The target was DNA endonuclease VII.

Target sequence: MKLKNAQLAPIRIQMRAKQGGLCAVCQLPVPLDNAVLDHCHRHGALRGVLHRSCNSMLGVLENNRGRYGLGDDTQFSAFLTHAAAYIIRHKEPQTKFLHPTFLTEDEKRLKRNEKARKKRATSPAKVSK

Starting minibinder sequence: QTLDEIADELMEETEELEEEAESIKDKEDREEAQENLEYAKILYKYARGEKNERDKAVIVKEFAENVAEAREFIEERR

Structure prediction before any mutation:
């Protein structure tokens, strides 16, 4: 059944209440002023009430999955299922190796100083005093 | 004025609109008005039952908007 505009607010409030006041994705409390009604863009049916941020992030993932090679439902689902644990596990280093593109605070400072020196060398207005 | 008092006033208006909706001659319009008012009553129930003042304020605000839209719908059609 396709909802009318007058039904959106009561349905959102009812659905959030049925979810125990929790976001349907992250399972954390969602205040009503931050609660949005989500629907599937493929078939139109309501899915649940989410945080505005969770809804936005889910939309970014779903809209861009094909662009990044995750158009296959099996791979996309596996990625979503395992991504959080992977990120949490790696909050602390798991190897002794650092990637060469990573800059330590000292390396960042040296890079800023070098950039400032080059800018003074090409901008005479900054060489006085 | 408390949020419960505002909700109670909105419910009184909802009840007035139920009577006014009966005068709508077109059956489809009358039934739509009556359905919209049933949803307004659901908002009242949630407004009075909500213990969190922040959430209650949202429900009361949306209840007021819902009642205003229902009033406009009915006034245009009776």
């Amino acid at each position: 059944m396709k909802l009318k505009n007058a039904q959106l607010a009561p349905i959102r409030i009812q659905m959030r209440a049925k979810q125990g006041g929790l976001c349907a994705v992250c399972q954390l409390p969602v205040p009503l002023d931050n609660a949005v009604l989500d629907h599937c863009h493929r078939h139109g049916a309501l899915r649940g009430v989410l945080h505005r941020s969770c809804n936005s992030m889910l939309g970014v993932l779903e809209n861009n999955r094909g662009r990044y090679g995750l158009g296959d439902d099996t791979q996309f689902s596996a990625f979503l299922t395992h991504a959080a644990a992977y990120i949490i596990r790696h909050k602390e280093p798991q190897t002794k190796f650092l990637h060469p593109t990573f800059l330590t605070e000292d390396e960042k400072r040296l890079k800023r100083n070098e950039k400032a020196r080059k800018k003074r060398a090409t901008s005479p207005a900054k060489v006085s005093k | 004025q408390t949020l419960d008092e505002i909700a109670d006033e909105l419910m009184e208006e909802t009840e007035e609109l139920e009577e006014e909706a009966e005068s709508i001659k077109d059956k489809e319009d009358r039934e739509e008005a009556q359905e919209n008012l049933e949803y307004a009553k659901i908002l009242y129930k949630y407004a009075r039952g909500e213990k969190n003042e922040r959430d209650k304020a949202v429900i009361v605000k949306e209840f007021a908007e819902n009642v205003a839209e229902a009033r406009e719908f009915i006034e245009e059609r009776r």

Nothing here was measured; every structure and every effect on binding is a computed prediction.

The first mutant carried E35T and E75D, and against the starting design its predicted binding was judged better. On the binder's second helix, E35 had made a hydrogen bond to the target's Q7, which the shorter threonine only grazed. Position 75, on the third helix, had no lasting contact with the target before or after. Elsewhere, the binder's I42 picked up packing against the target's P10. That may have helped, though I can't assign the gain to either mutation. Both were kept, and this became the template, the design on which further mutations were made.

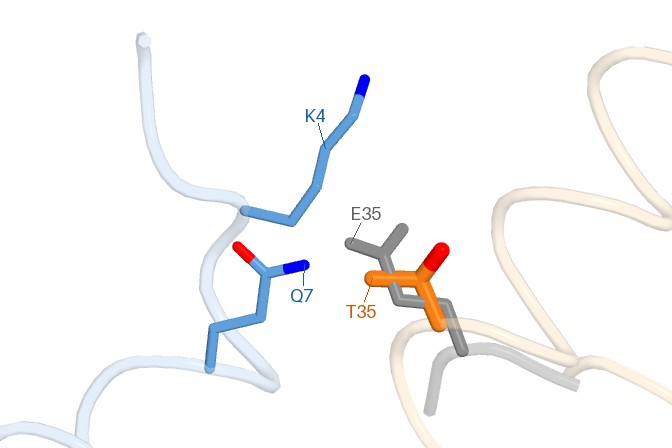
E35T is shown with the old side chain in gray, the new one in orange, and the target's K4 and Q7 in blue. Throughout, dashed lines are the polar contacts of just the one model drawn; the text goes by what most predictions agree on, which may be fewer bonds.

Within the binder's second helix, N36L and Y46L sharply decreased predicted affinity. N36 had rested against the target's A6, which leucine scarcely reached. Y46 had covered the target's I13, Q14 and A17, whereas leucine there gave up A17 and met P10. The binder's E32 also lost its hold on the target's K4. Making these positions more hydrophobic was apparently no substitute for their original fit, and the template stayed as it was.

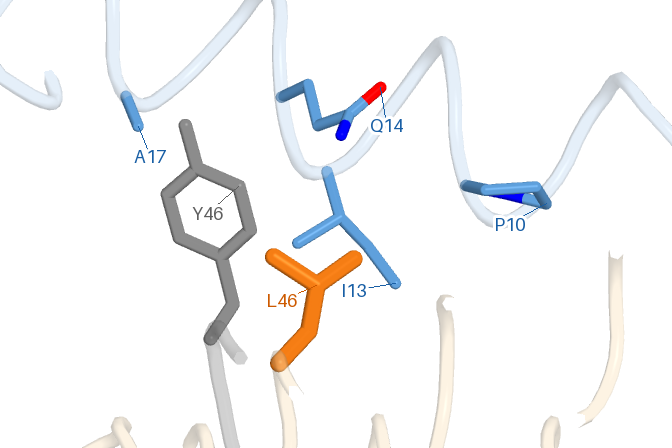
Y46L is shown with the target's P10, I13, Q14 and A17.

For E32D with D55P, the prediction was much weaker binding. In the template, E32 on the second helix formed a salt bridge with the target's K4. D55, on the third, formed one with the target's R16, while packing against the target's L32 and hydrogen bonding to its backbone. The mutant could not be placed reliably on the target, so I can only reason from chemistry: aspartate has less reach than glutamate, and proline removes the charge and can strain a helix.

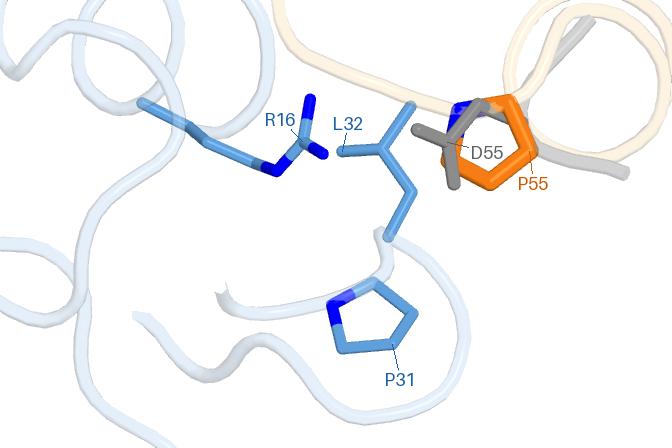
D55P is laid onto the template's pose, beside the target's R16, P31 and L32.

Given T35S and D55V, expected binding was greatly diminished, and no dependable arrangement of the complex emerged. The binder's T35 had only brushed the target's Q7, so I would suspect position 55 first. Valine could offer the target's L32 a nonpolar surface, but it has no side-chain group to accept a hydrogen bond from that backbone or to pair with the target's R16.

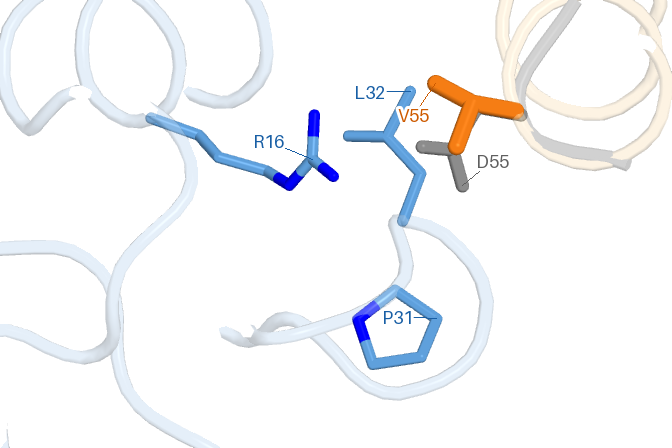
D55V is overlaid on the template's pose, with the target's R16, P31 and L32.

When the binder carried D55E and E62R, both on the third helix, its predicted affinity fell steeply. Its position on the target became uncertain too. E62 had packed against the target's A9 and formed a salt bridge with R12, so arginine would presumably set one positive charge against another. D55E kept its charge but added a carbon, which might misalign the hydrogen bond to the target's L32. Either mutation could have been responsible.

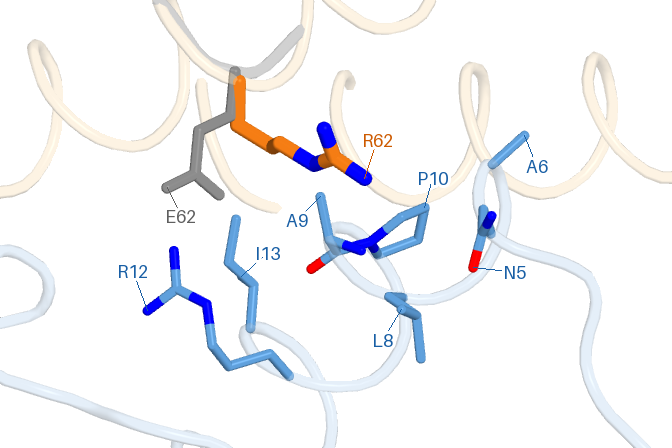
E62R is laid onto the template's pose, among target residues including A9, R12 and I13.

N36G with E69D greatly weakened modelled binding, leaving no trustworthy structure of the complex. On the binder's third helix, E69 had made only glancing contact with the target's A6, while N36, on the second, had packed against it. Glycine removes that side chain altogether and tends to loosen a helix, which makes N36G the likelier cause, though it was not tested alone.

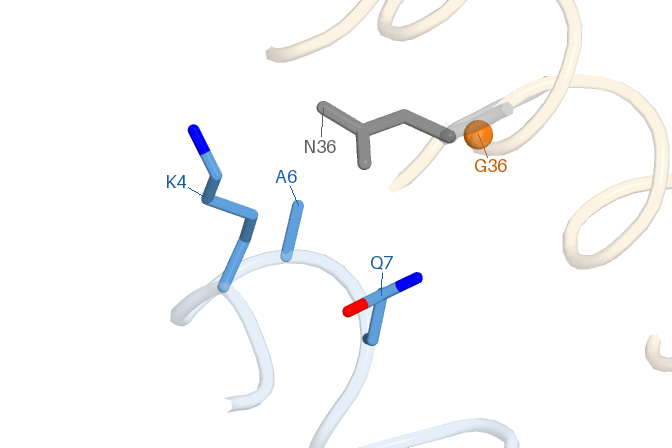
N36G is shown with the target's K4, A6 and Q7.

The mutant with E18L and A64G was compared with the template, and its computed binding was judged better. Position 18 lay on the binder's first helix and position 64 on its third, and neither held a steady contact with the target before or after. The contacts don't explain this result. An effect on how the binder's helices settled together is possible, but that is conjecture. Both mutations joined E35T and E75D in the new template.

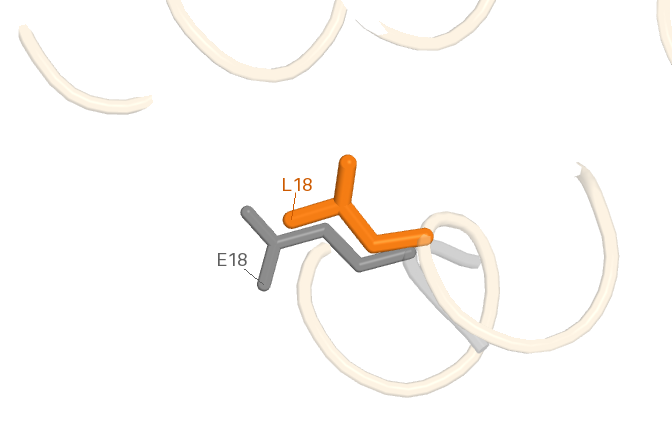
E18L is shown with no target residue near enough to be drawn.

Within that template, Y46V and E62D decreased predicted affinity by a wide margin. Both shortened a side chain facing the target's helix, and the binder no longer settled into a convincing position. Valine probably could not span the target's I13, Q14 and A17 as the tyrosine ring had. Aspartate kept the negative charge at position 62, but may have held it too far from the target's R12.

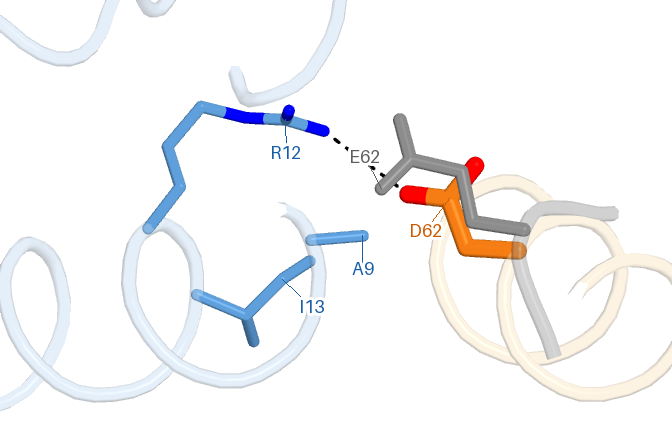
E62D is shown with the target's A9, R12 and I13.

The forecast for E20L with D55W was far weaker binding. E20, on the binder's first helix, had no regular contact to lose. D55, however, had tied the binder to the target's R16 and L32, and tryptophan replaced its small charged group with a large neutral ring system. The mutant's placement was unreliable, so lost polar contacts and crowding are only plausible explanations.

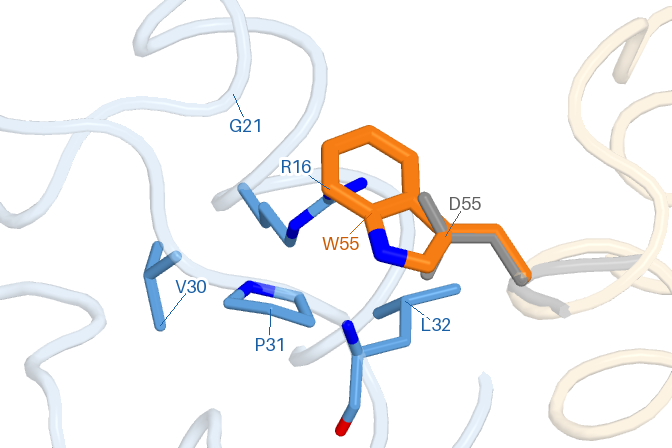
D55W is laid onto the template's pose, with the target's R16, G21, V30, P31 and L32.

Given N36F and N66T, the model expected severely diminished binding. In the current template, N36 both packed against the target's A6 and hydrogen bonded to Q7; phenylalanine kept only the packing. On the binder's third helix, N66 had made a hydrogen bond to the backbone of A6, and threonine made no lasting contact. The binder's Y39 gained a hydrogen bond to Q7 but lost its packing against the target's I11. My reading is that the two asparagines helped position this end of the target's helix through their amide groups.

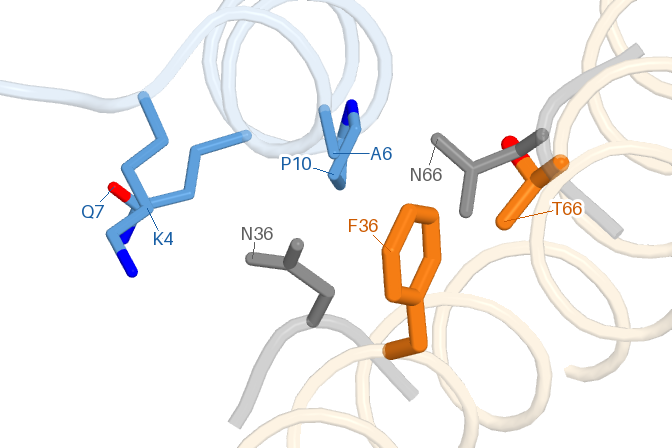
N36F and N66T are shown with the target's K4, A6, Q7 and P10.

With E32F and L43V in the binder's second helix, predicted affinity dropped a long way, and the structure of the complex was left in doubt. Phenylalanine could not reproduce the salt bridge from E32 to the target's K4. L43 had lain against the target's P10, and valine, shorter and less comfortable in a helix, may have fallen short of that nonpolar ring. I can't separate the two effects.

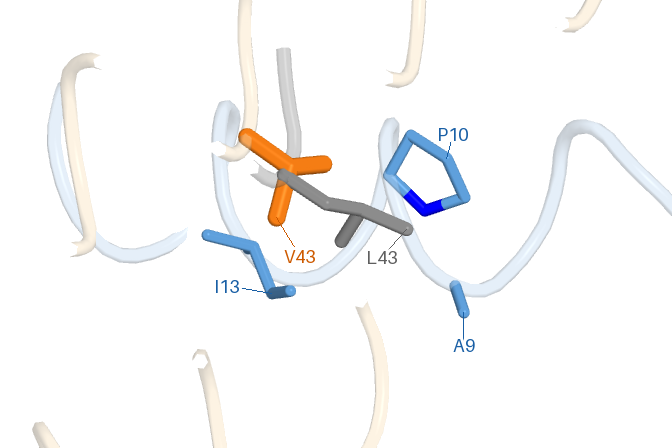
L43V is shown with the target's A9, P10 and I13.

T35V with E62N markedly weakened computed binding. Valine is about the size of threonine, and the binder's T35 had hardly met the target's Q7, so I would look to position 62. Asparagine is both shorter than glutamate and uncharged, and could not form the salt bridge with the target's R12. Without a credible placement for this mutant, that remains an inference.

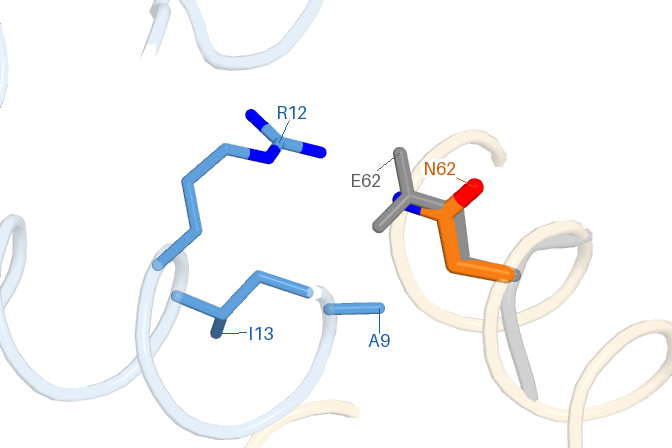
E62N is overlaid on the template's pose, with the target's A9, R12 and I13.

The mutant with E32Q and Y46T was set against the template, and its predicted binding was judged far worse. Glutamine still lay against the target's K4, but the salt bridge went with the charge. Threonine reached only the target's I13, leaving Q14 and A17 uncovered. The binder's third helix loosened too, with V58 losing the target's D33, and E62 losing its packing against A9. Keeping part of each contact was apparently not enough, at least in combination.

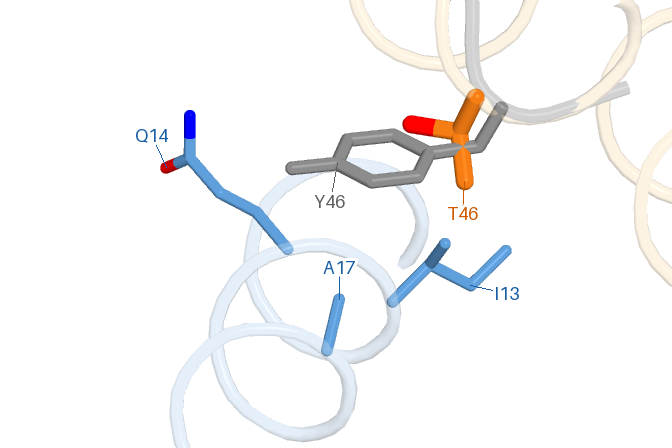
Y46T is shown with the target's I13, Q14 and A17.

Within the binder, Y39M and D55T decreased modelled affinity. Y39, on the second helix, had spread across the target's Q7, P10 and I11, and methionine missed P10. Threonine at position 55 still packed against the target's L32, but lost both the backbone hydrogen bond and the salt bridge to R16. The setback was milder than for the other mutants at 55, although their partner mutations differed, so I can't conclude that threonine was the gentlest replacement.

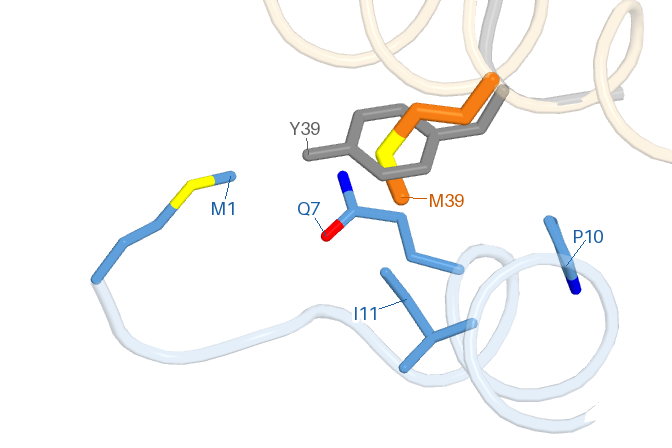
Y39M is shown with the target's M1, Q7, P10 and I11.

For I59W with E62S, the calculation pointed to much weaker binding, with no clear position on the target. I59, on the binder's third helix, had sat between the target's I13 and L32, a nonpolar link between a helix and a loop. Tryptophan may have been too bulky for that space. Serine, meanwhile, took away the charge that had paired with the target's R12.

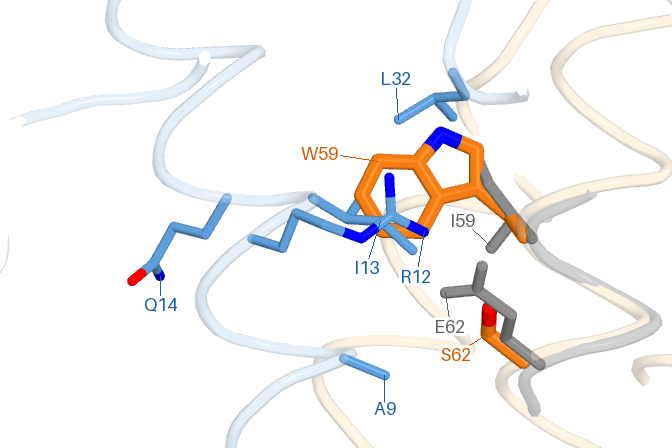
I59W and E62S are laid onto the template's pose, with the target's A9, R12, I13, Q14 and L32.

Given L18E and Y39F, expected binding was diminished. Phenylalanine kept the packing against the target's Q7, P10 and I11 and even added M1 and L3, while the binder's E62 lost its packing against A9. So touching more of the target did not guarantee a better prediction. The missing hydroxyl might have mattered, but L18E, away from the interface, also undid one of the mutations that had produced this template, and either could account for the loss.

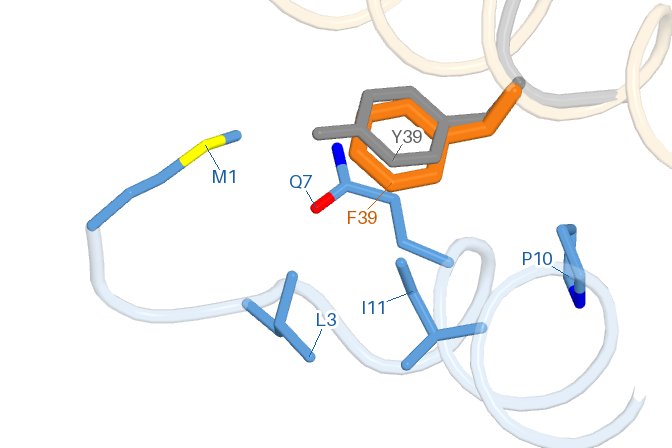
Y39F is shown with the target's M1, L3, Q7, P10 and I11.

When the binder carried Y39R and I59L, its predicted affinity fell sharply, and the complex could not be modelled with confidence. Arginine would put a flexible, positive side chain where a ring had covered the target's nonpolar P10 and I11, on a face already bearing several positive charges. Leucine kept the size of isoleucine but moved its branch, which might have spoiled the fit against the target's I13 and L32.

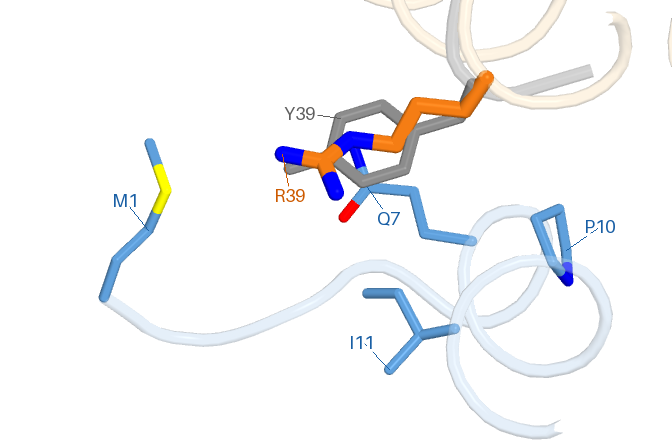
Y39R is shown with the target's M1, Q7, P10 and I11.

N36Y with N66M greatly weakened predicted binding. Tyrosine packed against the target's A6 without the hydrogen bond that N36 had made to Q7. Methionine merely skimmed A6 and P10, giving up the bond to the A6 backbone. The binder's Y39 again gained a hydrogen bond to Q7 while losing I11, and its E32 let go of the target's K4 entirely. Once more, larger side chains seemed unable to stand in for the pair of asparagines.

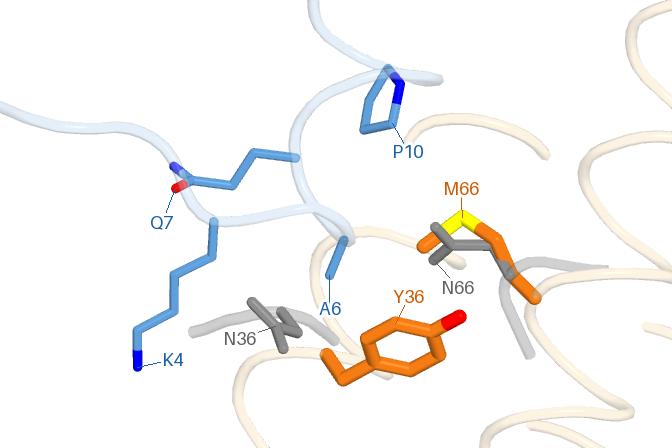
N36Y and N66M are shown with the target's K4, A6, Q7 and P10.

The best design overall was therefore the template carrying E18L, E35T, A64G and E75D. Its predicted binding was far better than that of the starting design, and its interface was modelled with confidence.

Final sequence: QTLDEIADELMEETEELLEEAESIKDKEDREEAQTNLEYAKILYKYARGEKNERDKAVIVKEFGENVAEAREFIDERR

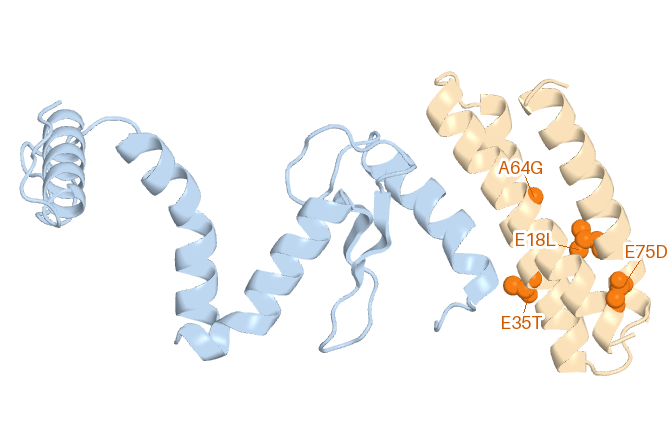
The final complex is shown with the target in pale blue, the binder in pale orange, and the side chains that differ from the start as orange spheres.

So what did this target want from a binder? The predictions favored a nonpolar center with polar contacts around it. On the binder's second helix, that meant tyrosines at 39 and 46, with I42 and L43 between them, covering the target's helix from Q7 to A17. On the third, it meant the medium-sized hydrophobic V58 and I59 against the target's L32, with I59 also reaching I13.

Around that center, they favored complementary charges: the binder's E32, E62 and D55 facing the target's K4, R12 and R16, and the binder's R54, never varied, facing D33. They also favored short hydrogen-bonding side chains, with the binder's N36 meeting the target's Q7, and its N66 and D55 meeting the backbone at A6 and L32.

The predictions argued against removing, reversing or repositioning those negative charges, shrinking Y46, or trading the asparagines for hydrophobic bulk. Since mutations always came in pairs, each of these preferences is an inference. The predicted gains came from changes at the edge of the interface or away from it, with the main contact residues left in place.